The target is a Knr4/Smi1-like domain-containing protein from the Streptomycetaceae. Its site consists mostly of loops, with some helix and strand, and mixes aromatic, polar and charged side chains.

Target sequence: MNNFDQLIGRTATKAAQGTRTPSPIPIEQLQQAERLLGFPLHPLLAALYRHVADGGFGPQPLLPLIGEDPEDQESSAVGSYLGRTAPEAAGSWWSWPHRVLPIMDRGCNIVTCVDCQDTQGTVLLFDPHRTRDSLSRGWLVEADNLAEWLENWLAGRDRHRDHTADKASAMPPWADASSRLHSD

Starting minibinder, 92 residues: MREKKKKLIKELLAEISPELANDEIAERVYTQGGVAFMSKKSFLEFLEKYASGEYGDDHLAIFFKSVGVTAEQIAKNRDKIREKIKKFLAEQ

Computed backbone of the complex, before any changes:
Amino acid sequence: MNNFDQLIGRTATKAAQGTRTPSPIPIEQLQQAERLLGFPLHPLLAALYRHVADGGFGPQPLLPLIGEDPEDQESSAVGSYLGRTAPEAAGSWWSWPHRVLPIMDRGCNIVTCVDCQDTQGTVLLFDPHRTRDSLSRGWLVEADNLAEWLENWLAGRDRHRDHTADKASAMPPWADASSRLHSD
Amino acid sequence: MREKKKKLIKELLAEISPELANDEIAERVYTQGGVAFMSKKSFLEFLEKYASGEYGDDHLAIFFKSVGVTAEQIAKNRDKIREKIKKFLAEQ
């Protein structure tokens, strides 16, 4: 199936137009990331790291998959996920949905994530500033799937980076948030 | 950066409610308040936006939810909290 090949190629072309775009990762790094996470990345997301770049592209630069800075491991997708799911982070208030991988740091503790549990690769936004009444209210749907999210970037539909709060207000709630936060 | 974040948290707790300004509670804020999950970039950007007034006391209160601090308590001490945050930012 070549469902993603043309999309990956177009993404690589646009990513190459940016300055300082990192090299793609070798398969060994992807395998290491998946061992650390305990689950595979969504196939399209894995292909982006393997064939486009180790982050650095997108509407905001995607996080590198594995961080090399021991003082700031949370600046990588794997490090961010492990920190949010660590047992010492758990409490009566805090939980993180299983296999939901942070991929983009929007600043101010807002992150874009990919749900690696489902085949669509639903793109979620977590905004902690919306969690005053409940944690689940911070979870919004940024795009129904990762392919659509990439198409929006390629088409230039996401140029207004200074409107993160405006974008959140227009996003529908993630209907599964409550069940995914209390799962397992 | 971890120790710097915890030190700042403890200093802010001292301005908010001095009886909360101890290492155990600062560690709770650091882990359960979500500061541990923030990259250096995200953490500094948040502090800059709070110090400028772009973010309100409700935004800062999220980090202290695990220890019961409210936006009202932050607002009562806003000027001193912003002063500490600005000093921290200047040292970065």

All structures and binding outcomes here are computed, not measured. Each round changes binder residues in the incumbent, the best design so far, and is judged against it.

Round 1. What happens with Phe37 to His and Lys40 to Glu?

Result: The calculation disfavors the pair and gives no reliable complex. In the incumbent, loop residue Phe37 rests on target Gly83, Arg84, Ala89 and Trp94, while Lys40 in helix 3 makes a backbone hydrogen bond to target Asp72. Glutamate there may repel that aspartate. The starting design stays.

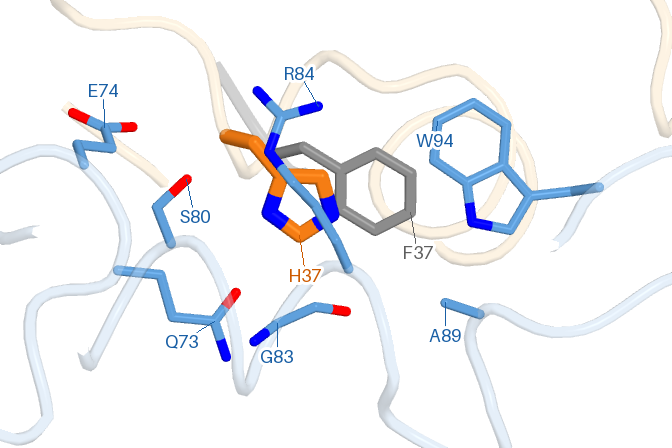
Phe37 to His near target Gly83, Arg84, Ala89 and Trp94, with the old side chain gray, the new one orange and the target blue. Throughout, dashed lines are the polar contacts of just the one model drawn; the text counts only contacts that most of the models share.

Round 2. How do Gln32 to Arg and Phe37 to Lys fare?

Result: They are predicted to be very harmful and are dropped. Gln32 in helix 2 only grazes target Ala89, Ala90 and Trp93. Lysine at 37 would bring positive charge beside target Arg84, a possible cause, though the variant's placement is uncertain.

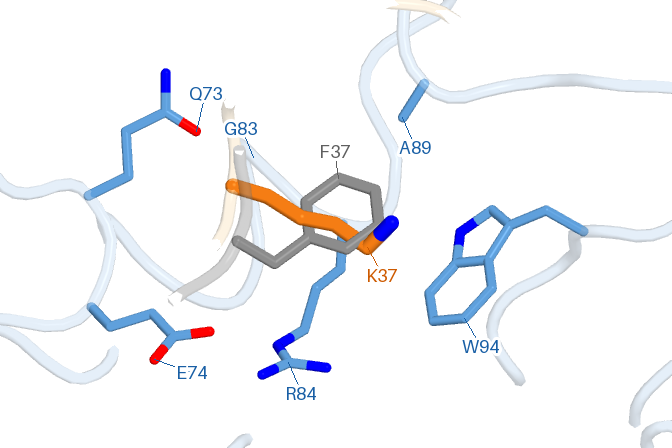
Phe37 to Lys beside target Arg84, Ala89 and Trp94.

Round 3. What about Phe46 to Leu with Lys65 to Arg?

Result: The calculation favors this pair, and it becomes the incumbent. In helix 3, Leu46 keeps target Cys108 but loses His129, which binder Phe63 now touches. In helix 4, Arg65 still lies against target Trp93 and trades lysine's bonds to the Thr131 and Arg132 backbone for a hydrogen bond to Thr131 itself. Arginine's broad polar tip may suit this spot, but neither change is tested alone.

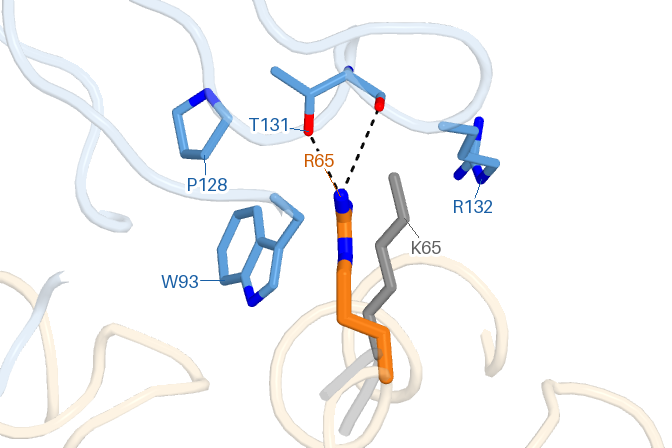
Lys65 to Arg with target Trp93, Thr131 and Arg132.

Round 4. What follows from Met38 to Lys and Ile62 to Tyr?

Result: The pair is strongly disfavored, with no dependable pose, and is discarded. Met38 lies against target Asn109, and Ile62 in helix 4 against target His129. Added charge at the first contact or bulk at the second could disturb the fit.

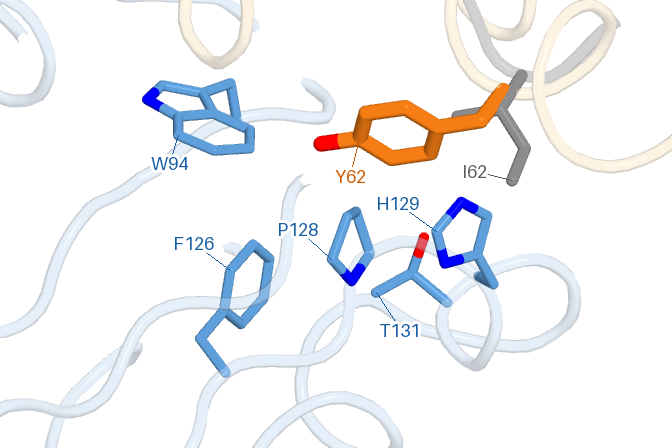
Ile62 to Tyr near target Trp94, Pro128 and His129.

Round 5. How does the binder take Ser42 to Asp and Ile62 to Asp?

Result: Considerable harm is predicted, so the incumbent stands. Ser42 in helix 3 nestles against target Gly107 and Cys108, hydrogen bonding to Asp105 and the Cys108 and Asn109 backbone. No trustworthy pose emerges, but aspartate would lack serine's donor hydroxyl and could repel Asp105. Asp62 also gives up the nonpolar surface that met target His129.

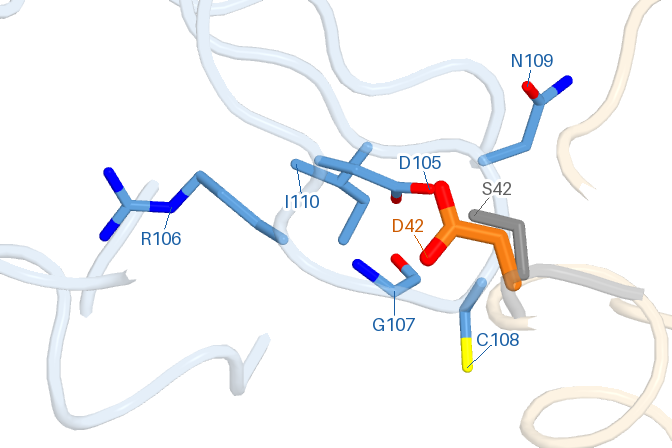
Ser42 to Asp, overlaid on the earlier pose, with target Asp105, Cys108 and Asn109.

Round 6. What comes of Thr31 to Tyr, Met38 to Lys, Lys49 to Leu and Asp58 to Gln?

Result: The calculation heavily disfavors the set, which is not kept. The original residues touch target Glu88, Asn109, Cys108 and Arg132, respectively. Neutral glutamine cannot retain Asp58's salt bridge to Arg132, but without a credible complex the cause remains open.

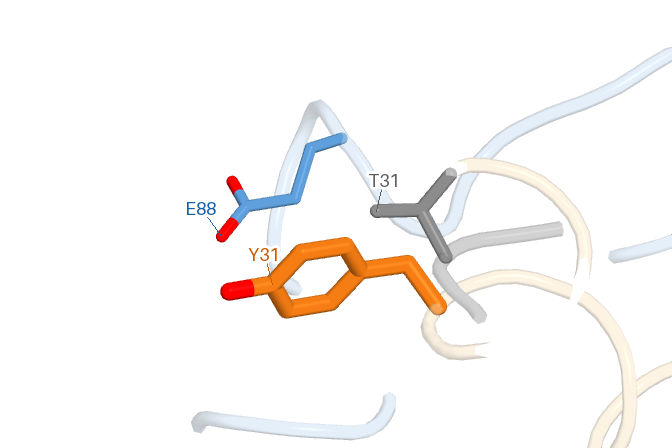
Thr31 to Tyr, overlaid on the earlier pose, beside target Glu88.

Round 7. What do Phe37 to Asn and Phe63 to Tyr do?

Result: They are predicted to be very helpful, and both are carried forward. Tyr63 in helix 4 keeps its ring against target His129 and adds hydrogen bonds to His129 and Asn109, as its new hydroxyl allows. Asn37 gives up phenylalanine's broad contact but stays on target Arg84, with a backbone hydrogen bond. Binder Ile62 also reaches target Pro128. The gain belongs to the pair.

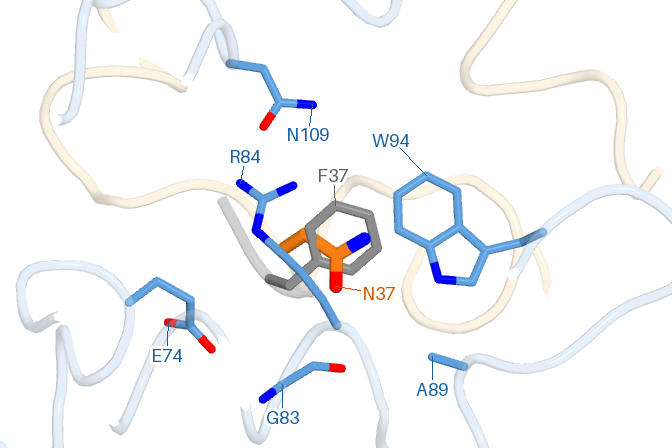
Phe37 to Asn among target Gly83, Arg84, Ala89 and Trp94.

Round 8. How do Gln32 to Leu and Tyr63 to Asn compare?

Result: They are sharply disfavored and left behind, with the binder's position unresolved. Gln32 has a backbone hydrogen bond to target Trp93, which leucine could in principle retain. Asn63 is polar, but probably too short to bridge target Asn109 and His129 as tyrosine does.

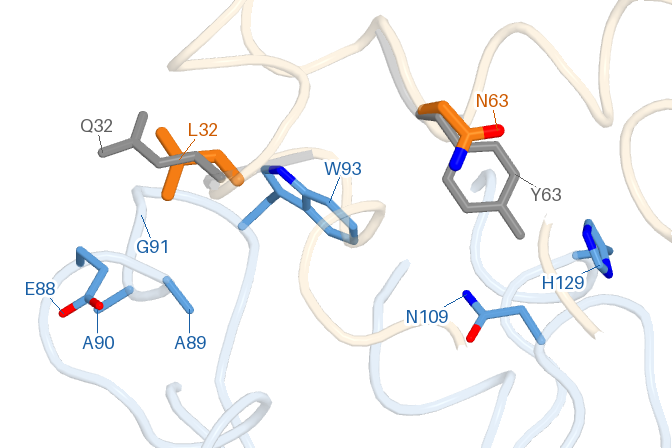
Gln32 to Leu and Tyr63 to Asn, overlaid on the earlier pose, near target Trp93, Asn109 and His129.

Round 9. What is the effect of Asn37 to Asp and Leu46 to Ile?

Result: The prediction is that they are harmful, and the incumbent holds. Asp37 still touches target Arg84 but loses the backbone hydrogen bond and forms no salt bridge. Ile46 touches target Cys108 as well as His129, yet binder Tyr63 loses its bond to target Asn109. The lost hydrogen bonds may outweigh the contacts gained.

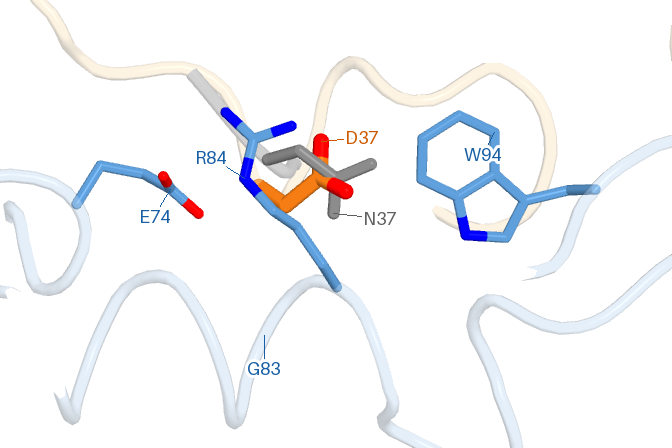
Asn37 to Asp with target Glu74, Arg84 and Trp94.

Round 10. What about Glu45 to Ser, Leu46 to Phe, Tyr55 to Met and Ser66 to Ile?

Result: This set is favored by the calculation and becomes the incumbent. Glu45 only skims the target, whereas Ser45 hydrogen bonds to the target's Cys108 backbone. Restored Phe46 spans Cys108 and His129, and loop residue Met55 keeps tyrosine's contact with Cys108. Ile66 settles on target Trp93, which serine hardly reached. Binder Gly33 and Ile62 also engage target Trp94, although some other contacts lapse. Better nonpolar coverage is a plausible reason.

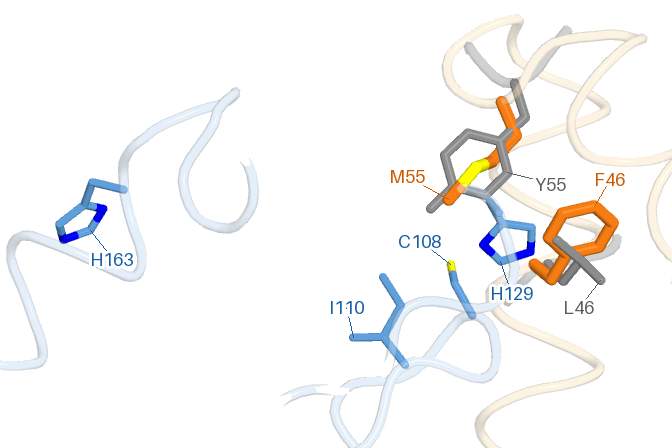
Tyr55 to Met and Leu46 to Phe around target Cys108 and His129.

Round 11. Where do Met1 to Tyr and Tyr63 to Ile lead?

Result: A large penalty is predicted, with no reliable pose, and neither is adopted. Met1 bonds to target Glu71 through backbone, so its side chain may matter less. Isoleucine at 63 has neither a ring for target His129 nor a hydroxyl for Asn109.

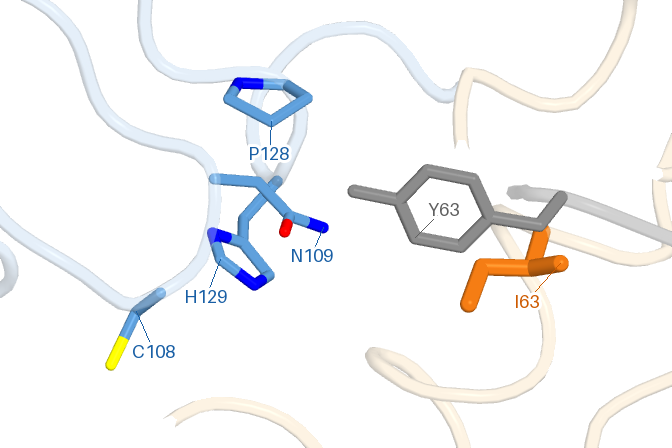
Tyr63 to Ile near target Asn109 and His129.

Round 12. How do Gln32 to Glu, Met55 to Tyr, His59 to Tyr and Tyr63 to Phe fare?

Result: The calculation strongly disfavors them and cannot place the binder with confidence. Previously, Gln32 has a backbone bond to target Trp94, Met55 touches Cys108 and His59 touches His129. Phe63 removes the hydroxyl that bonds to the target. Earlier incumbents accommodate both Phe63 and Tyr55, however, so Glu32 or Tyr59 may contribute. The set is dropped.

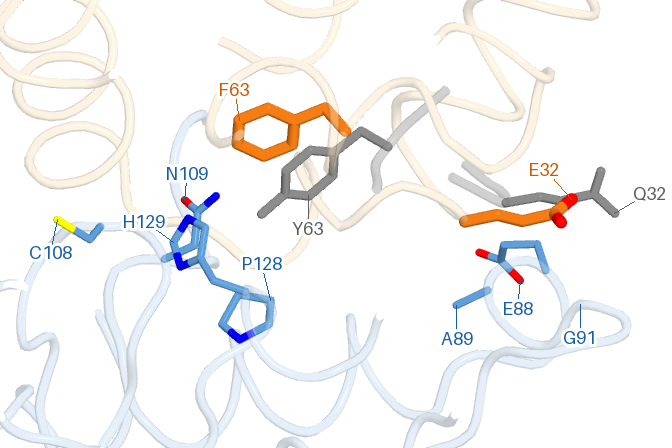
Gln32 to Glu and Tyr63 to Phe near target Glu88, Asn109 and His129.

Round 13. What happens with Phe46 to Val and Arg65 to Lys?

Result: These are predicted to be harmful and are not retained. The smaller Val46 touches target Cys108 but misses His129, and binder Met55 shifts from Cys108 to His129. Lys65 keeps target Trp93 but exchanges the Thr131 bonds for one to the Arg132 backbone. Together with round 3, this suggests a preference for arginine.

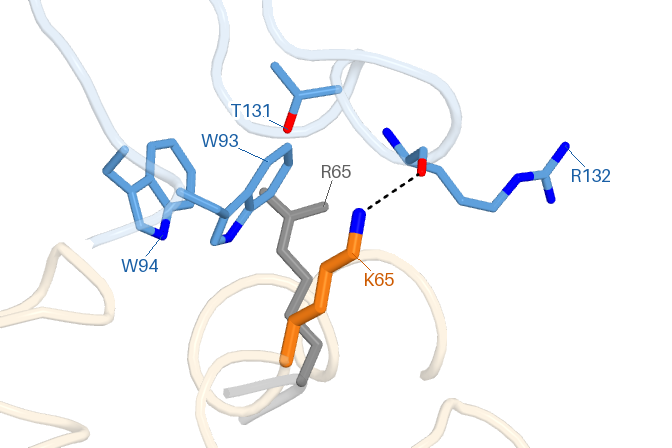
Arg65 to Lys with target Trp93, Thr131 and Arg132.

Round 14. What follows from Phe46 to Leu, Lys49 to Arg, Ile62 to Val and Tyr63 to Ala?

Result: The group is heavily disfavored and discarded, its pose uncertain. Phe46 and Lys49 border target Cys108, and Ile62 touches target Trp94 and Arg132. Leu46 is tolerated earlier, so suspicion falls more on Ala63, which removes both ring and hydroxyl, perhaps compounded by the shorter Val62.

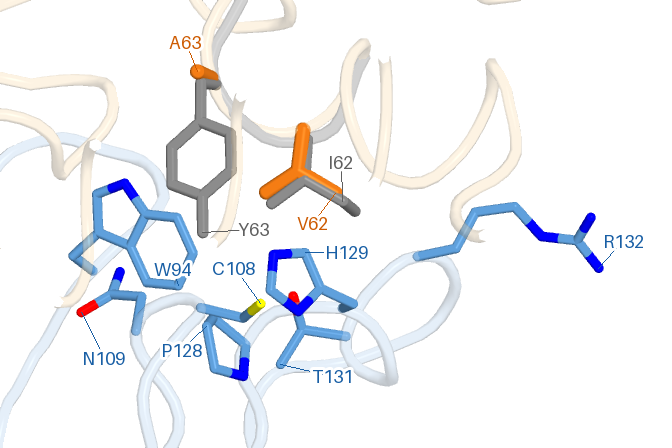
Ile62 to Val and Tyr63 to Ala, overlaid on the earlier pose, near target Trp94, Asn109 and His129.

Round 15. What do Ser42 to Ala and Arg65 to Thr do?

Result: They are predicted to be very harmful, leaving no dependable complex and the incumbent unchanged. Alanine lacks the hydroxyl with which Ser42 bonds to target Asp105. Threonine is probably too short to cover target Trp93 while reaching Thr131.

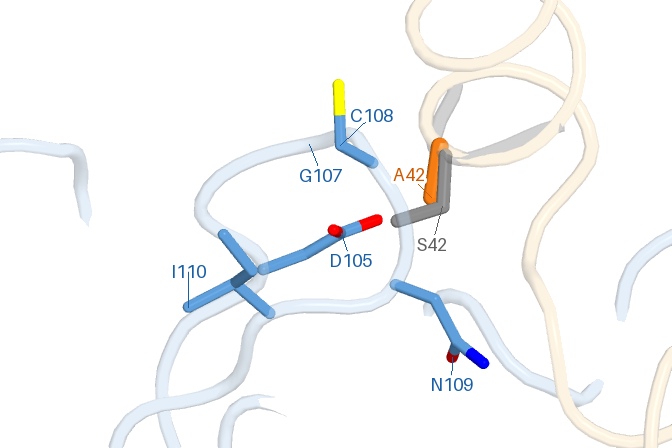
Ser42 to Ala, overlaid on the earlier pose, beside target Asp105, Cys108 and Asn109.

Round 16. What comes of Gly33 to Val and Ser39 to Arg?

Result: The calculation disfavors them by a wide margin, and they are dropped. Val33 in helix 2 trades a backbone bond to target Trp94 for one to Asn109 and touches both tryptophans. Loop residue Arg39 replaces serine's hydrogen bond to target Asp105 with a salt bridge. However, binder Lys41 and Ser42 lose their bonds to Asp105, and Lys40 its bond to target Asp72. The added bulk may displace this whole stretch.

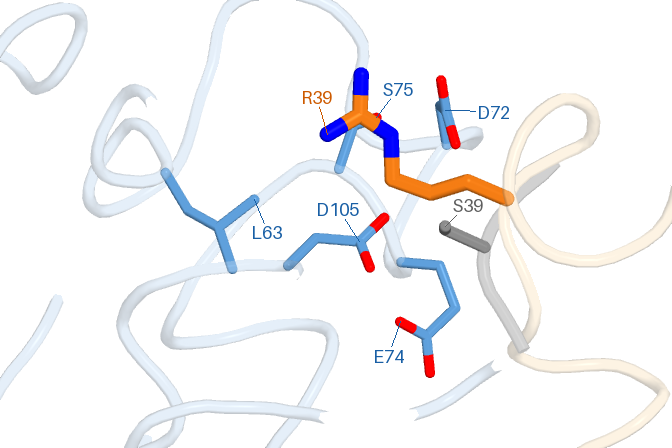
Ser39 to Arg among target Asp72, Glu74, Ser75 and Asp105.

Round 17. How do Gly33 to Ala, Asn37 to Gly, Ser45 to Lys and Ile62 to Glu compare?

Result: Substantial harm is predicted, and none is kept. Ala33 loses the backbone bond to target Trp94, while Gly37 swaps contact against target Arg84 for a backbone bond. Lys45 touches target Gly107 and Cys108 without serine's hydrogen bond. Glu62 stays on target Arg132 but leaves Trp94. Losing hold of that tryptophan may be part of the cost.

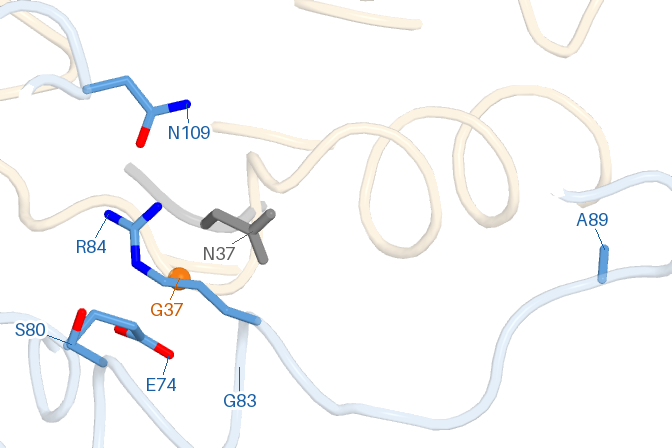
Asn37 to Gly near target Gly83, Arg84 and Ala89.

The best design overall is the incumbent from round 10. It is strongly favored over the start and has a confidently predicted interface.

Final sequence: MREKKKKLIKELLAEISPELANDEIAERVYTQGGVANMSKKSFLSFLEKYASGEMGDDHLAIYFRIVGVTAEQIAKNRDKIREKIKKFLAEQ

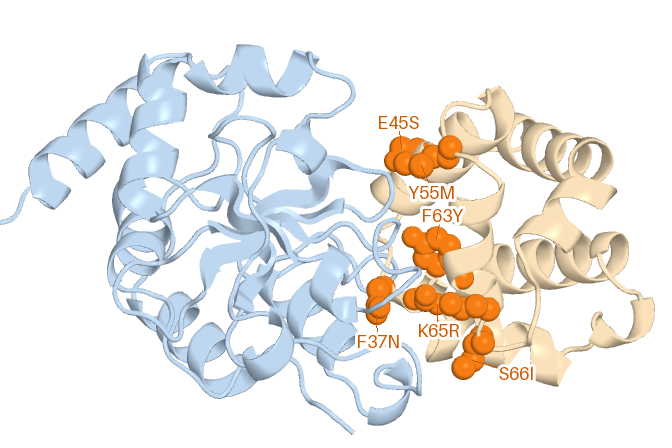
The final complex, with the target pale blue, the binder pale orange and side chains that differ from the start as orange spheres.

Changes always come in groups, so preferences at single positions are inferences. The predictions favor small hydroxyl side chains at binder positions 39, 42 and 45, bonding to target Asp105 and the backbone around Cys108. They favor tyrosine at 63 to join target Asn109 and His129, and neutral asparagine at 37 against target Arg84. Nonpolar residues at 46, 55, 62 and 66 cover target Cys108, His129, Trp94 and Trp93, while arginine at 65 links Trp93 with Thr131. The predictions argue against enlarging Gly33 or Ser39, placing charge at 37, 38, 42 or 62, and replacing Tyr63 or Arg65 with shorter side chains.